How does a binder take hold of an arginine that sits among oily neighbors? This target has one near the end of its chain: a long, positively charged side chain beside isoleucine and leucine, with a proline, a tyrosine and a tryptophan elsewhere on the same face. The target is the PLD phosphodiesterase domain-containing protein from an Omnitrophica bacterium, and the sequence shown may be only one domain of it. The binder is a minibinder, a small bundle of helices.

Nothing here was measured in a lab: the structures are computed, and each effect is judged by how a structure prediction model rates the interface.

Target: MALTKNRLPVGDWLTGAIKPNQVNVGTTPTPLPTTALNHRRSIIVYNNGSNTVYLGDANVTVGNGLPMPPGGSYSFKLDVGVVLYGVVASGTEDVRILEGS

Starting design: GEEDEEFEYAEEIYKAAEKILDKFGDDLYSVMMDMAKNPNAKKLMVDFFADMFHDSDREKIEKALEGIKSKEDVVAFFALLLELAKEQ

The starting design is the first "best design so far". A candidate takes over that role only if it is predicted to do better.

## Val31, Met35, Ala41 and Leu81

What do V31I + M35I + A41Q + L81T, spread over binder helices 2, 3 and 5, do to the interaction with the target? They are predicted to loosen it by a wide margin, so the best design so far stays as it is. In that design, Val31 rests on the target's Pro20 and Arg96, Met35 on Ile44 and Tyr46, and Ala41 on Tyr46, while Leu81 only grazes Leu14. The candidate's predicted placement is too uncertain for its contacts to be read. Perhaps the larger, polar Gln41 suits Tyr46 poorly, but four replacements arrive together and none can be singled out.

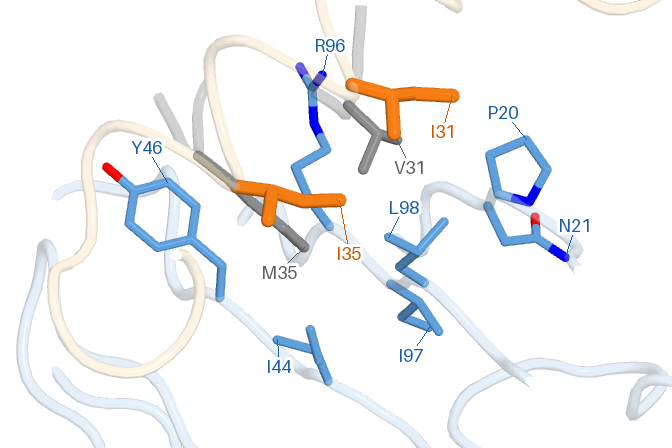
V31I and M35I, new side chains orange and old ones gray, laid onto the earlier design's pose near the target's Pro20, Ile44, Tyr46 and Arg96 in blue. Here and below, any dashes link polar atoms that lie close in one sampled model; some don't hold up in repeat predictions, and the text doesn't count them.

## Ile20, Phe53, Phe78 and Leu81

If we introduced I20N + F53Y + F78W + L81F, should we expect the binder to improve? No, a steep decline is expected, and nothing is carried forward. Ile20 on helix 1 sits against the target's Leu14 and Thr15, Phe53 in a loop against Trp13, and Phe78 on helix 5 against Ile18. Again the model cannot place the candidate reliably. Polar Asn20 is probably a poor partner for oily Leu14, though the other three replacements may share the blame.

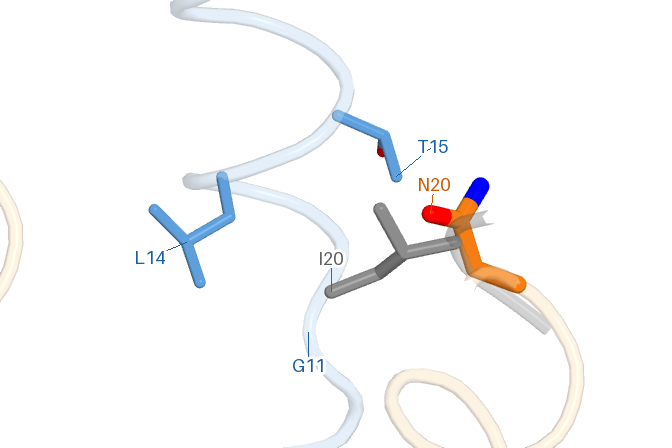
I20N laid onto the earlier design's pose, beside the target's Gly11, Leu14 and Thr15.

## Ile13 and Met35

Does I13T + M35Y make this a weaker binder of the target? Yes, a much weaker one is predicted, and the best design so far is kept. Tyr35, on helix 2, still lies against the target's Ile44 and Tyr46, just as Met35 did. On helix 1, Ile13 had rested on Leu8, and Thr13 finds no lasting contact. The smaller, more polar threonine may give up that oily contact, but this hardly accounts for so large a drop.

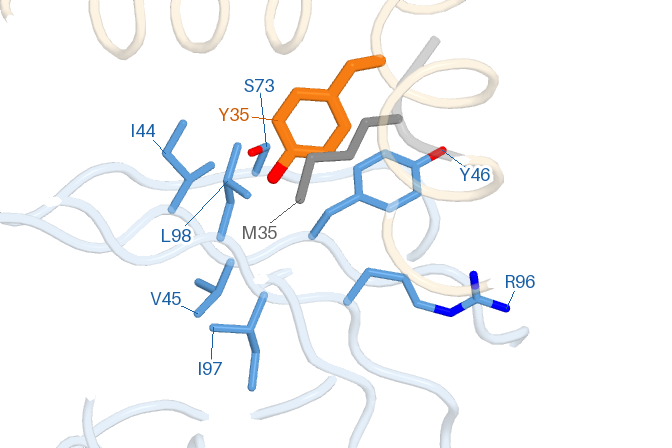
M35Y near the target's Ile44, Tyr46 and Arg96.

## Ala16, Asp27, Val31 and Lys43

What do A16E + D27T + V31T + K43G do to the interaction? They are predicted to tighten it, plainly, so all four are carried forward. On helix 2, Val31 had rested on the target's Pro20 and Arg96. Thr31 gives up Pro20 but stays against Arg96 and adds a hydrogen bond to it. Thr27 moves to Gln22, where Asp27 had met Pro20. Glu16 merely brushes Gly11, and position 43 touches nothing before or after.

Not every change is a gain: the binder's Asp34 swaps its salt bridge with Arg96 for a hydrogen bond to Asn48. A likely help is that threonine's hydroxyl can hydrogen-bond with arginine, which valine's side chain cannot, though the four replacements are not separated.

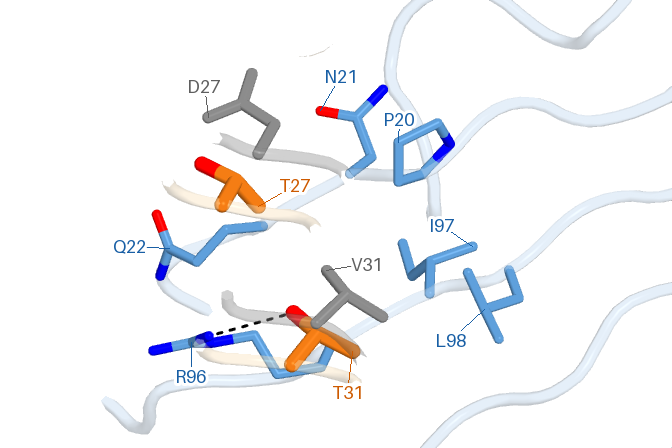
V31T and D27T near the target's Pro20, Gln22 and Arg96.

## Met45 and Phe48

If we introduced M45Q + F48Y on helix 3, should we expect improvement? No, a large decline is expected, and the best design so far stands. Tyr48 keeps every neighbor Phe48 had (the target's Ile18, Ile44, Leu98, Glu99 and Gly100) and even adds a hydrogen bond to the backbone of Glu99. Gln45, however, leaves Leu98, which Met45 had covered, and only skims Ile44. Polar glutamine may simply suit oily Leu98 less well. The pair is not separated, so Tyr48 is not cleared.

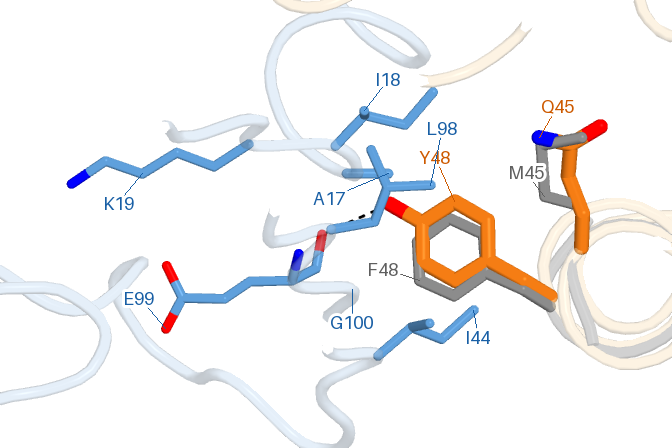
F48Y and M45Q near the target's Ile18, Ile44, Leu98 and Glu99.

## Glu12, Phe24, Phe48 and Ala85

Is the binder weaker with E12S + F24K + F48N + A85E? Yes, far weaker by prediction, and none of the four is kept. There are new hydrogen bonds: Lys24 to the backbone of the target's Leu14, Thr15 and Ile18, Asn48 to Ser42 and Ser75, and Glu85 to the backbone of Val10. Yet Asn48 holds on to only Ile44 of Phe48's former neighbors, and the whole binder shifts. Polar side chains probably cannot replace the oily cover that the two phenylalanines gave.

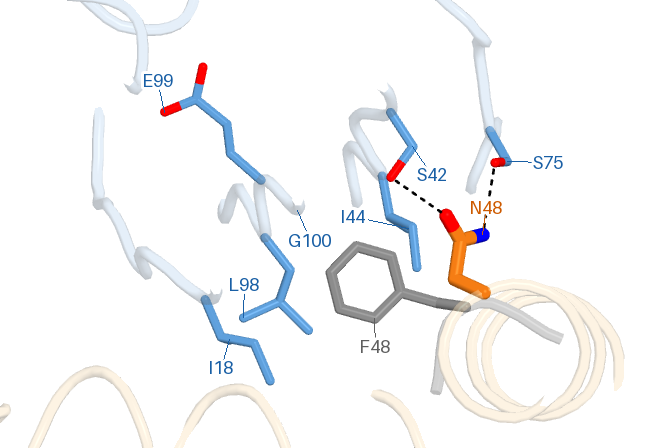
F48N near the target's Ser42, Ile44, Ser75 and Leu98.

## Glu16, Leu28, Asn38 and Phe49

What do E16Q + L28W + N38Y + F49K do to the interaction? They are predicted to loosen it severely, and the best design so far is unchanged. There, Leu28 lies on the target's Pro20 and Phe49 on Ile18, while Asn38, in a loop, touches Tyr46 and hydrogen-bonds to the backbone of Gly71. The candidate has no dependable predicted placement, so we cannot see what replaces these contacts. A charged lysine facing oily Ile18 is one plausible problem among four replacements.

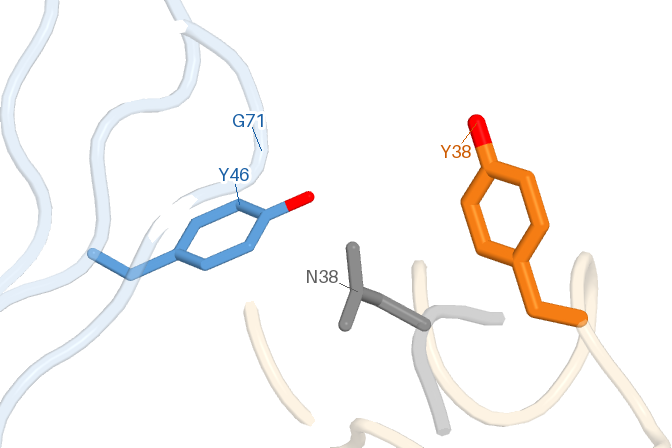
N38Y laid onto the earlier design's pose, beside the target's Tyr46 and Gly71.

## Thr27, Leu28, Met45 and Phe48

If we introduced T27S + L28Y + M45Y + F48Y, should we expect a better binder? No, expect a marked decline, with nothing carried forward. Before the change, Thr27 meets the target's Gln22, Leu28 meets Pro20, Met45 meets Leu98, and Phe48 spans Ile18 to Gly100. Afterwards the model is unsure where the binder sits. Bulky tyrosine may crowd position 28, but the contacts cannot confirm it.

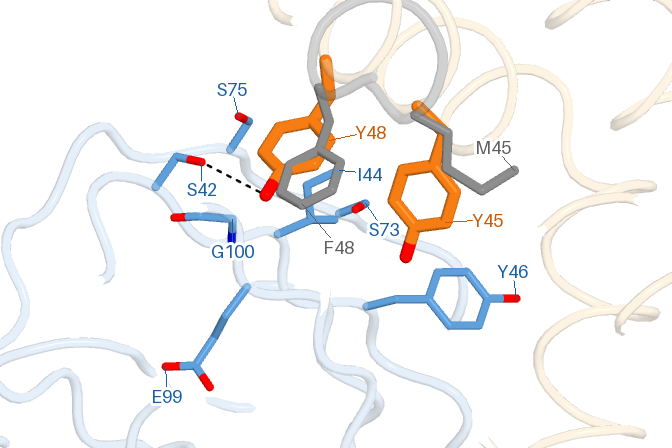
F48Y and M45Y near the target's Ile44, Tyr46, Ser75 and Glu99.

## Ile20 and Phe48

Would I20V + F48V leave us with a weaker binder? Yes, much weaker, the model predicts, so the best design so far remains. Val20 keeps the same target neighbors as Ile20, Gly11 and Thr15. Val48 keeps only Ile44, losing Ile18, Leu98, Glu99 and Gly100. A new salt bridge from the binder's Lys23 to Asp12 does not rescue the candidate. Valine is probably too small to cover what phenylalanine covered.

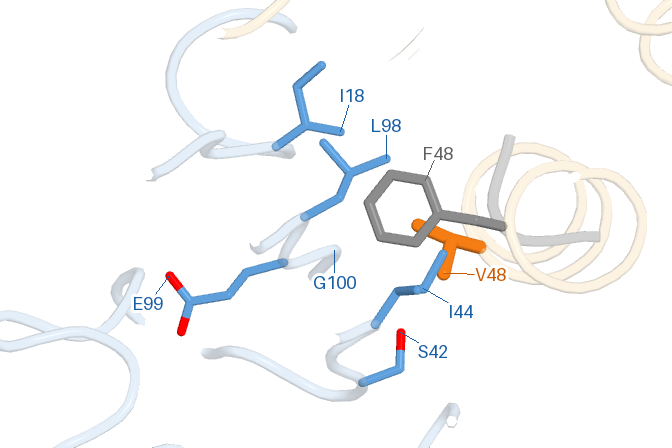
F48V near the target's Ile18, Ile44, Leu98 and Glu99.

## Leu28 and Asp34

What does L28A + D34N, both on helix 2, do to the interaction? It is predicted to tighten it, again plainly, and both replacements are carried forward. Ala28 only skims the target's Pro20, where Leu28 had rested, and Asn34 lies against Asn48 without the hydrogen bond Asp34 made. Nearby, though, Thr31 regains Pro20 and adds a hydrogen bond to the backbone of Asn21, and Met35 regains Ile44. Perhaps the smaller Ala28 leaves Thr31 more room, but the two replacements are not tested apart.

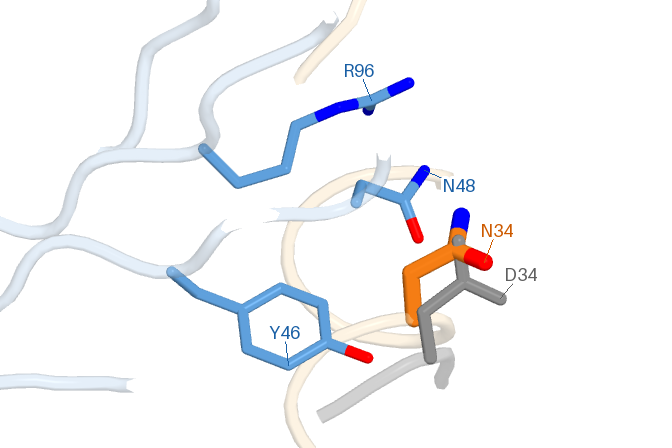
D34N near the target's Tyr46, Asn48 and Arg96.

## Ile20 and Phe78

If we introduced I20T + F78S, should we expect improvement? No, a large decline is expected, and the best design so far stays. Thr20 keeps the target's Leu14 but loses Gly11 and Thr15. Ser78 just skims Trp13 and Leu14, where Phe78 had lain on Leu14 and Ile18. The binder also shifts, and Thr31 loses its hydrogen bond to Asn21. Small, polar side chains likely leave this oily patch poorly covered.

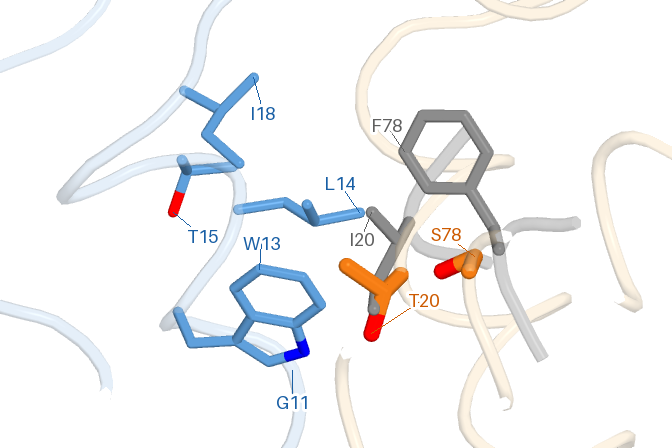
I20T and F78S near the target's Gly11, Trp13, Leu14 and Ile18.

## Glu16, Phe24, Phe49 and Phe78

Do E16M + F24L + F49D + F78M weaken the binder? Yes, heavily, by prediction, and none is adopted. Phe24 had lain against the target's Thr15, Ile18 and Pro20, Phe49 against Ile18 and Leu98, and Phe78 against Leu14 and Ile18. No reliable placement emerges for the candidate. Asp49 would set a negative charge before two oily residues, a likely fault, though not an isolated one.

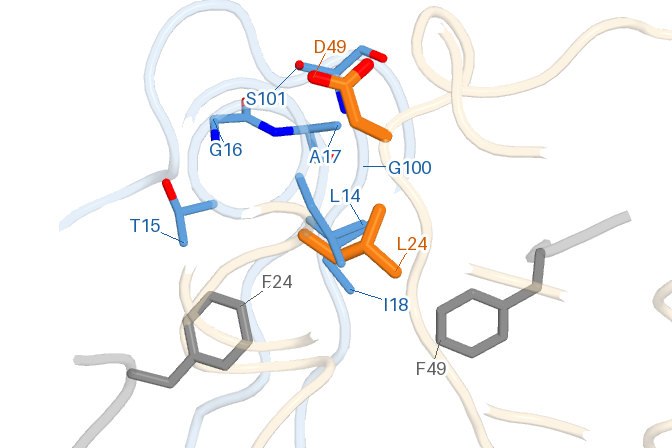
F24L and F49D laid onto the earlier design's pose, beside the target's Thr15, Ala17 and Ile18.

## Lys15 and Lys19

What does K15E + K19R, on helix 1, do to the interaction? Nothing notable; it is predicted to hold about as before, and the best design so far is retained. Neither lysine had a lasting contact with the target. Glu15 still has none, and Arg19 only comes near the target's Arg7, which carries the same charge. Replacements this far from the main contacts probably have little to alter.

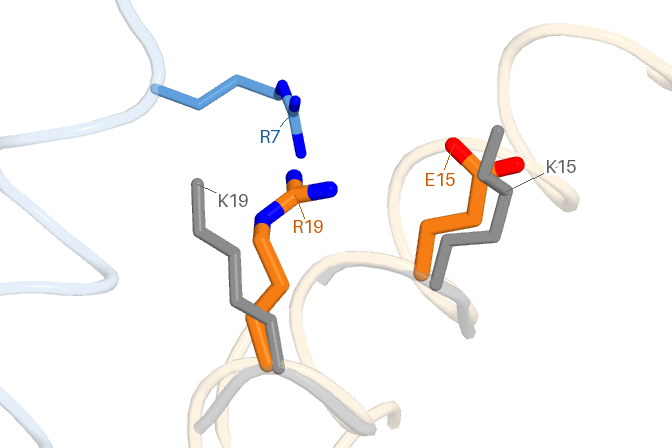
K19R and K15E near the target's Arg7.

## Thr27 and Thr31

If we introduced T27D + T31V, which restore the starting residues at both positions, should we expect a gain? No, a plain decline is expected, and the threonines stay. Val31 still touches the target's Pro20 and Arg96 but loses the hydrogen bonds to Arg96 and to the backbone of Asn21. Asp27 only brushes Pro20, Asn21 and Gln22. Valine's side chain cannot hydrogen-bond, which probably matters here, though Asp27 may contribute.

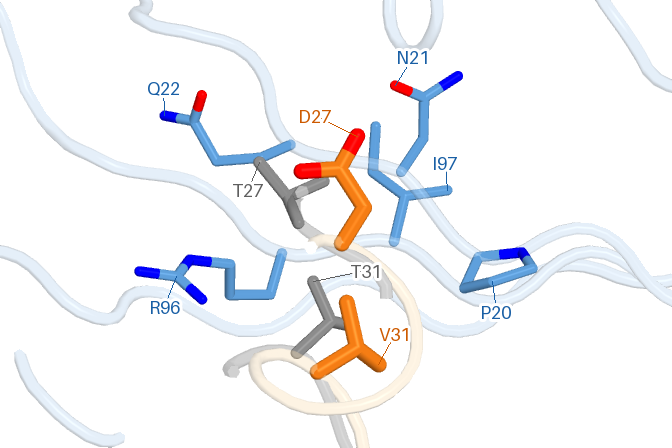
T31V and T27D near the target's Pro20, Asn21, Gln22 and Arg96.

## Ile20, Ser30, Thr31 and Ala85

Is the binder weaker with I20Q + S30Y + T31D + A85I? Yes, far weaker, according to the model, and the best design so far is untouched. Asp31 gains a salt bridge with the target's Arg96 but loses Pro20 and the hydrogen bond to Asn21. Tyr30 loses Ser30's hydrogen bond to Arg96. Gln20 bonds to the backbone of Leu14, Ile85 keeps Ala85's contacts with Val10 and Trp13, and the binder shifts. Opposite charges alone, it seems, do not secure Arg96.

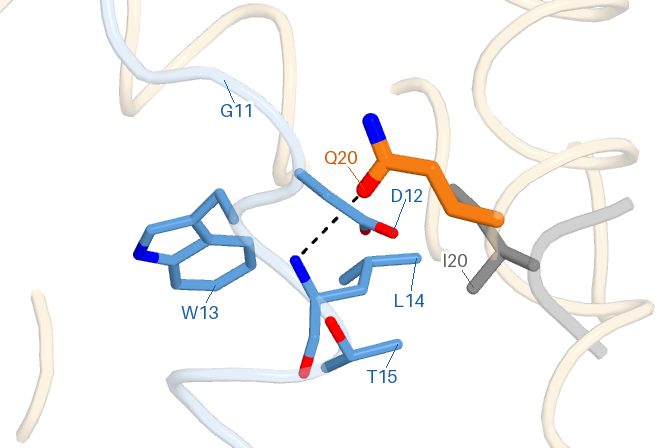
I20Q near the target's Gly11, Asp12, Leu14 and Thr15.

## Ser30 and Thr31

What does S30D + T31W do to the interaction? It is predicted to loosen it greatly, so neither replacement is kept. Trp31 touches the target's Pro20, Arg96 and Leu98, yet Thr31's hydrogen bonds are gone. Asp30 only grazes Arg96, where Ser30 had hydrogen-bonded. Nearby, Met35 loses Ile44 and Arg96, and Asn34 loses Asn48. Tryptophan's bulk may push these neighbors away.

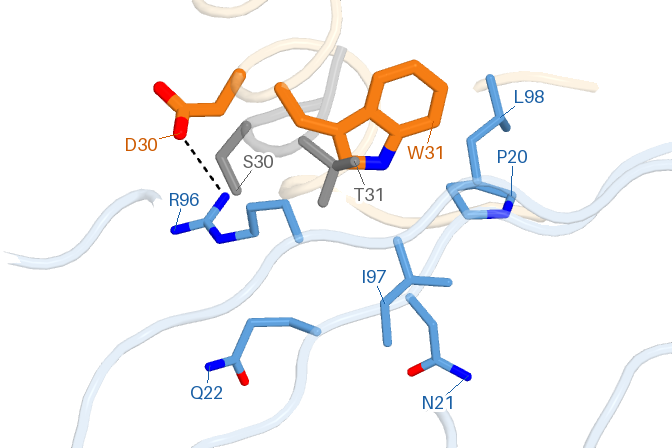
T31W and S30D near the target's Pro20, Asn21, Arg96 and Leu98.

## Phe24 and Phe49

If we introduced F24I + F49V, should we expect the binder to improve? No, a plain decline is expected, and both phenylalanines remain. Ile24 only skims the target's Ile18, Lys19 and Pro20, and Val49 keeps Ile18 but loses Leu98. Phe48 and Phe78 also leave Ile18, while Met32 and Phe78 pick up Pro20. The smaller side chains probably cover less of the oily surface.

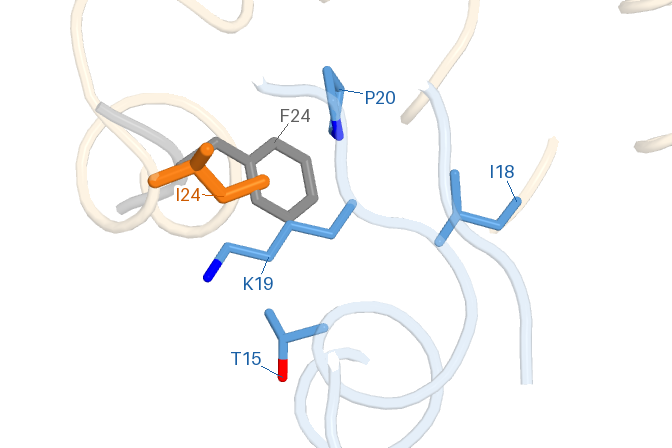
F24I near the target's Thr15, Ile18 and Pro20.

## Phe24, Asn40, Phe49 and Leu81

Does F24I + N40D + F49Y + L81I make a weaker binder? Yes, much weaker by prediction, and the best design so far stands. Ile24 now merely grazes the target's Pro20. Tyr49 keeps both Ile18 and Leu98, Asp40 skims Ser73 as Asn40 did, and Ile81 loosens its hold on Leu14. Phe78 also leaves Ile18. Ile24's smaller size is again a likely factor, but not a proven one.

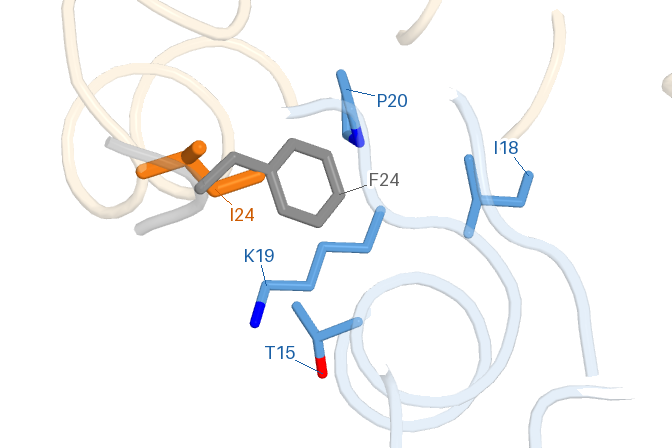
F24I, as part of the four-replacement candidate, near the target's Thr15, Ile18 and Pro20.

## The overall best

Which design comes out ahead? It is the candidate that added L28A + D34N to A16E + D27T + V31T + K43G, and it is predicted to be far better than the starting design.

Final design: GEEDEEFEYAEEIYKEAEKILDKFGDTAYSTMMNMAKNPNAKGLMVDFFADMFHDSDREKIEKALEGIKSKEDVVAFFALLLELAKEQ

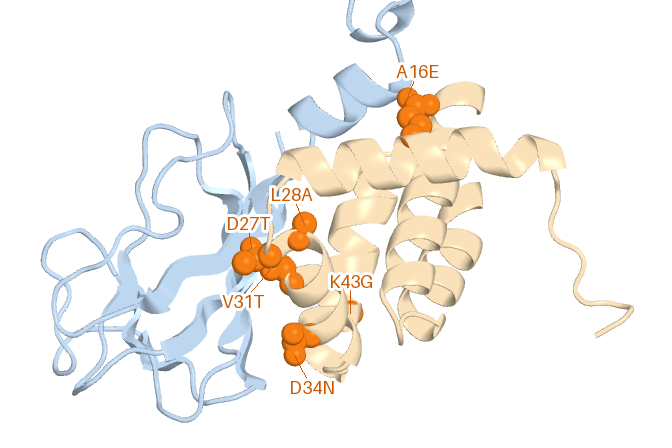
The whole final complex, target pale blue and binder pale orange, with the side chains that differ from the starting design as orange spheres.

## What this target wants from a binder

What, then, do the predictions favor? Around the target's Leu14, Ile18 and Leu98, they favor broad, oily cover: phenylalanine at binder positions 24, 48, 49 and 78, and isoleucine at 20. Smaller, polar or charged substitutes there all came with declines, though always alongside other replacements. Tyrosine at 48 or 49 can keep the contacts, yet no candidate carrying it improved.

Around Arg96, they favor small side chains that can hydrogen-bond: threonine at 31 and serine at 30. Valine, isoleucine, aspartate and tryptophan at 31 all did worse in company, even when aspartate formed a salt bridge. Threonine at 27, beside Gln22, belongs to the same favored set, though its own share is unknown.

Near Pro20, alanine at 28 appears in the best design, while tryptophan and tyrosine there came with large declines. Near Tyr46, methionine at 35, asparagine at 38 and alanine at 41 are the safer choices, on thinner evidence. Leu44, Met52 and Leu82 also touch the target but were never varied, so their importance remains open.

What should be avoided? Charge or polarity set against the oily patch, bulk at 28 and 31, and the assumption that one new hydrogen bond or salt bridge makes up for lost cover.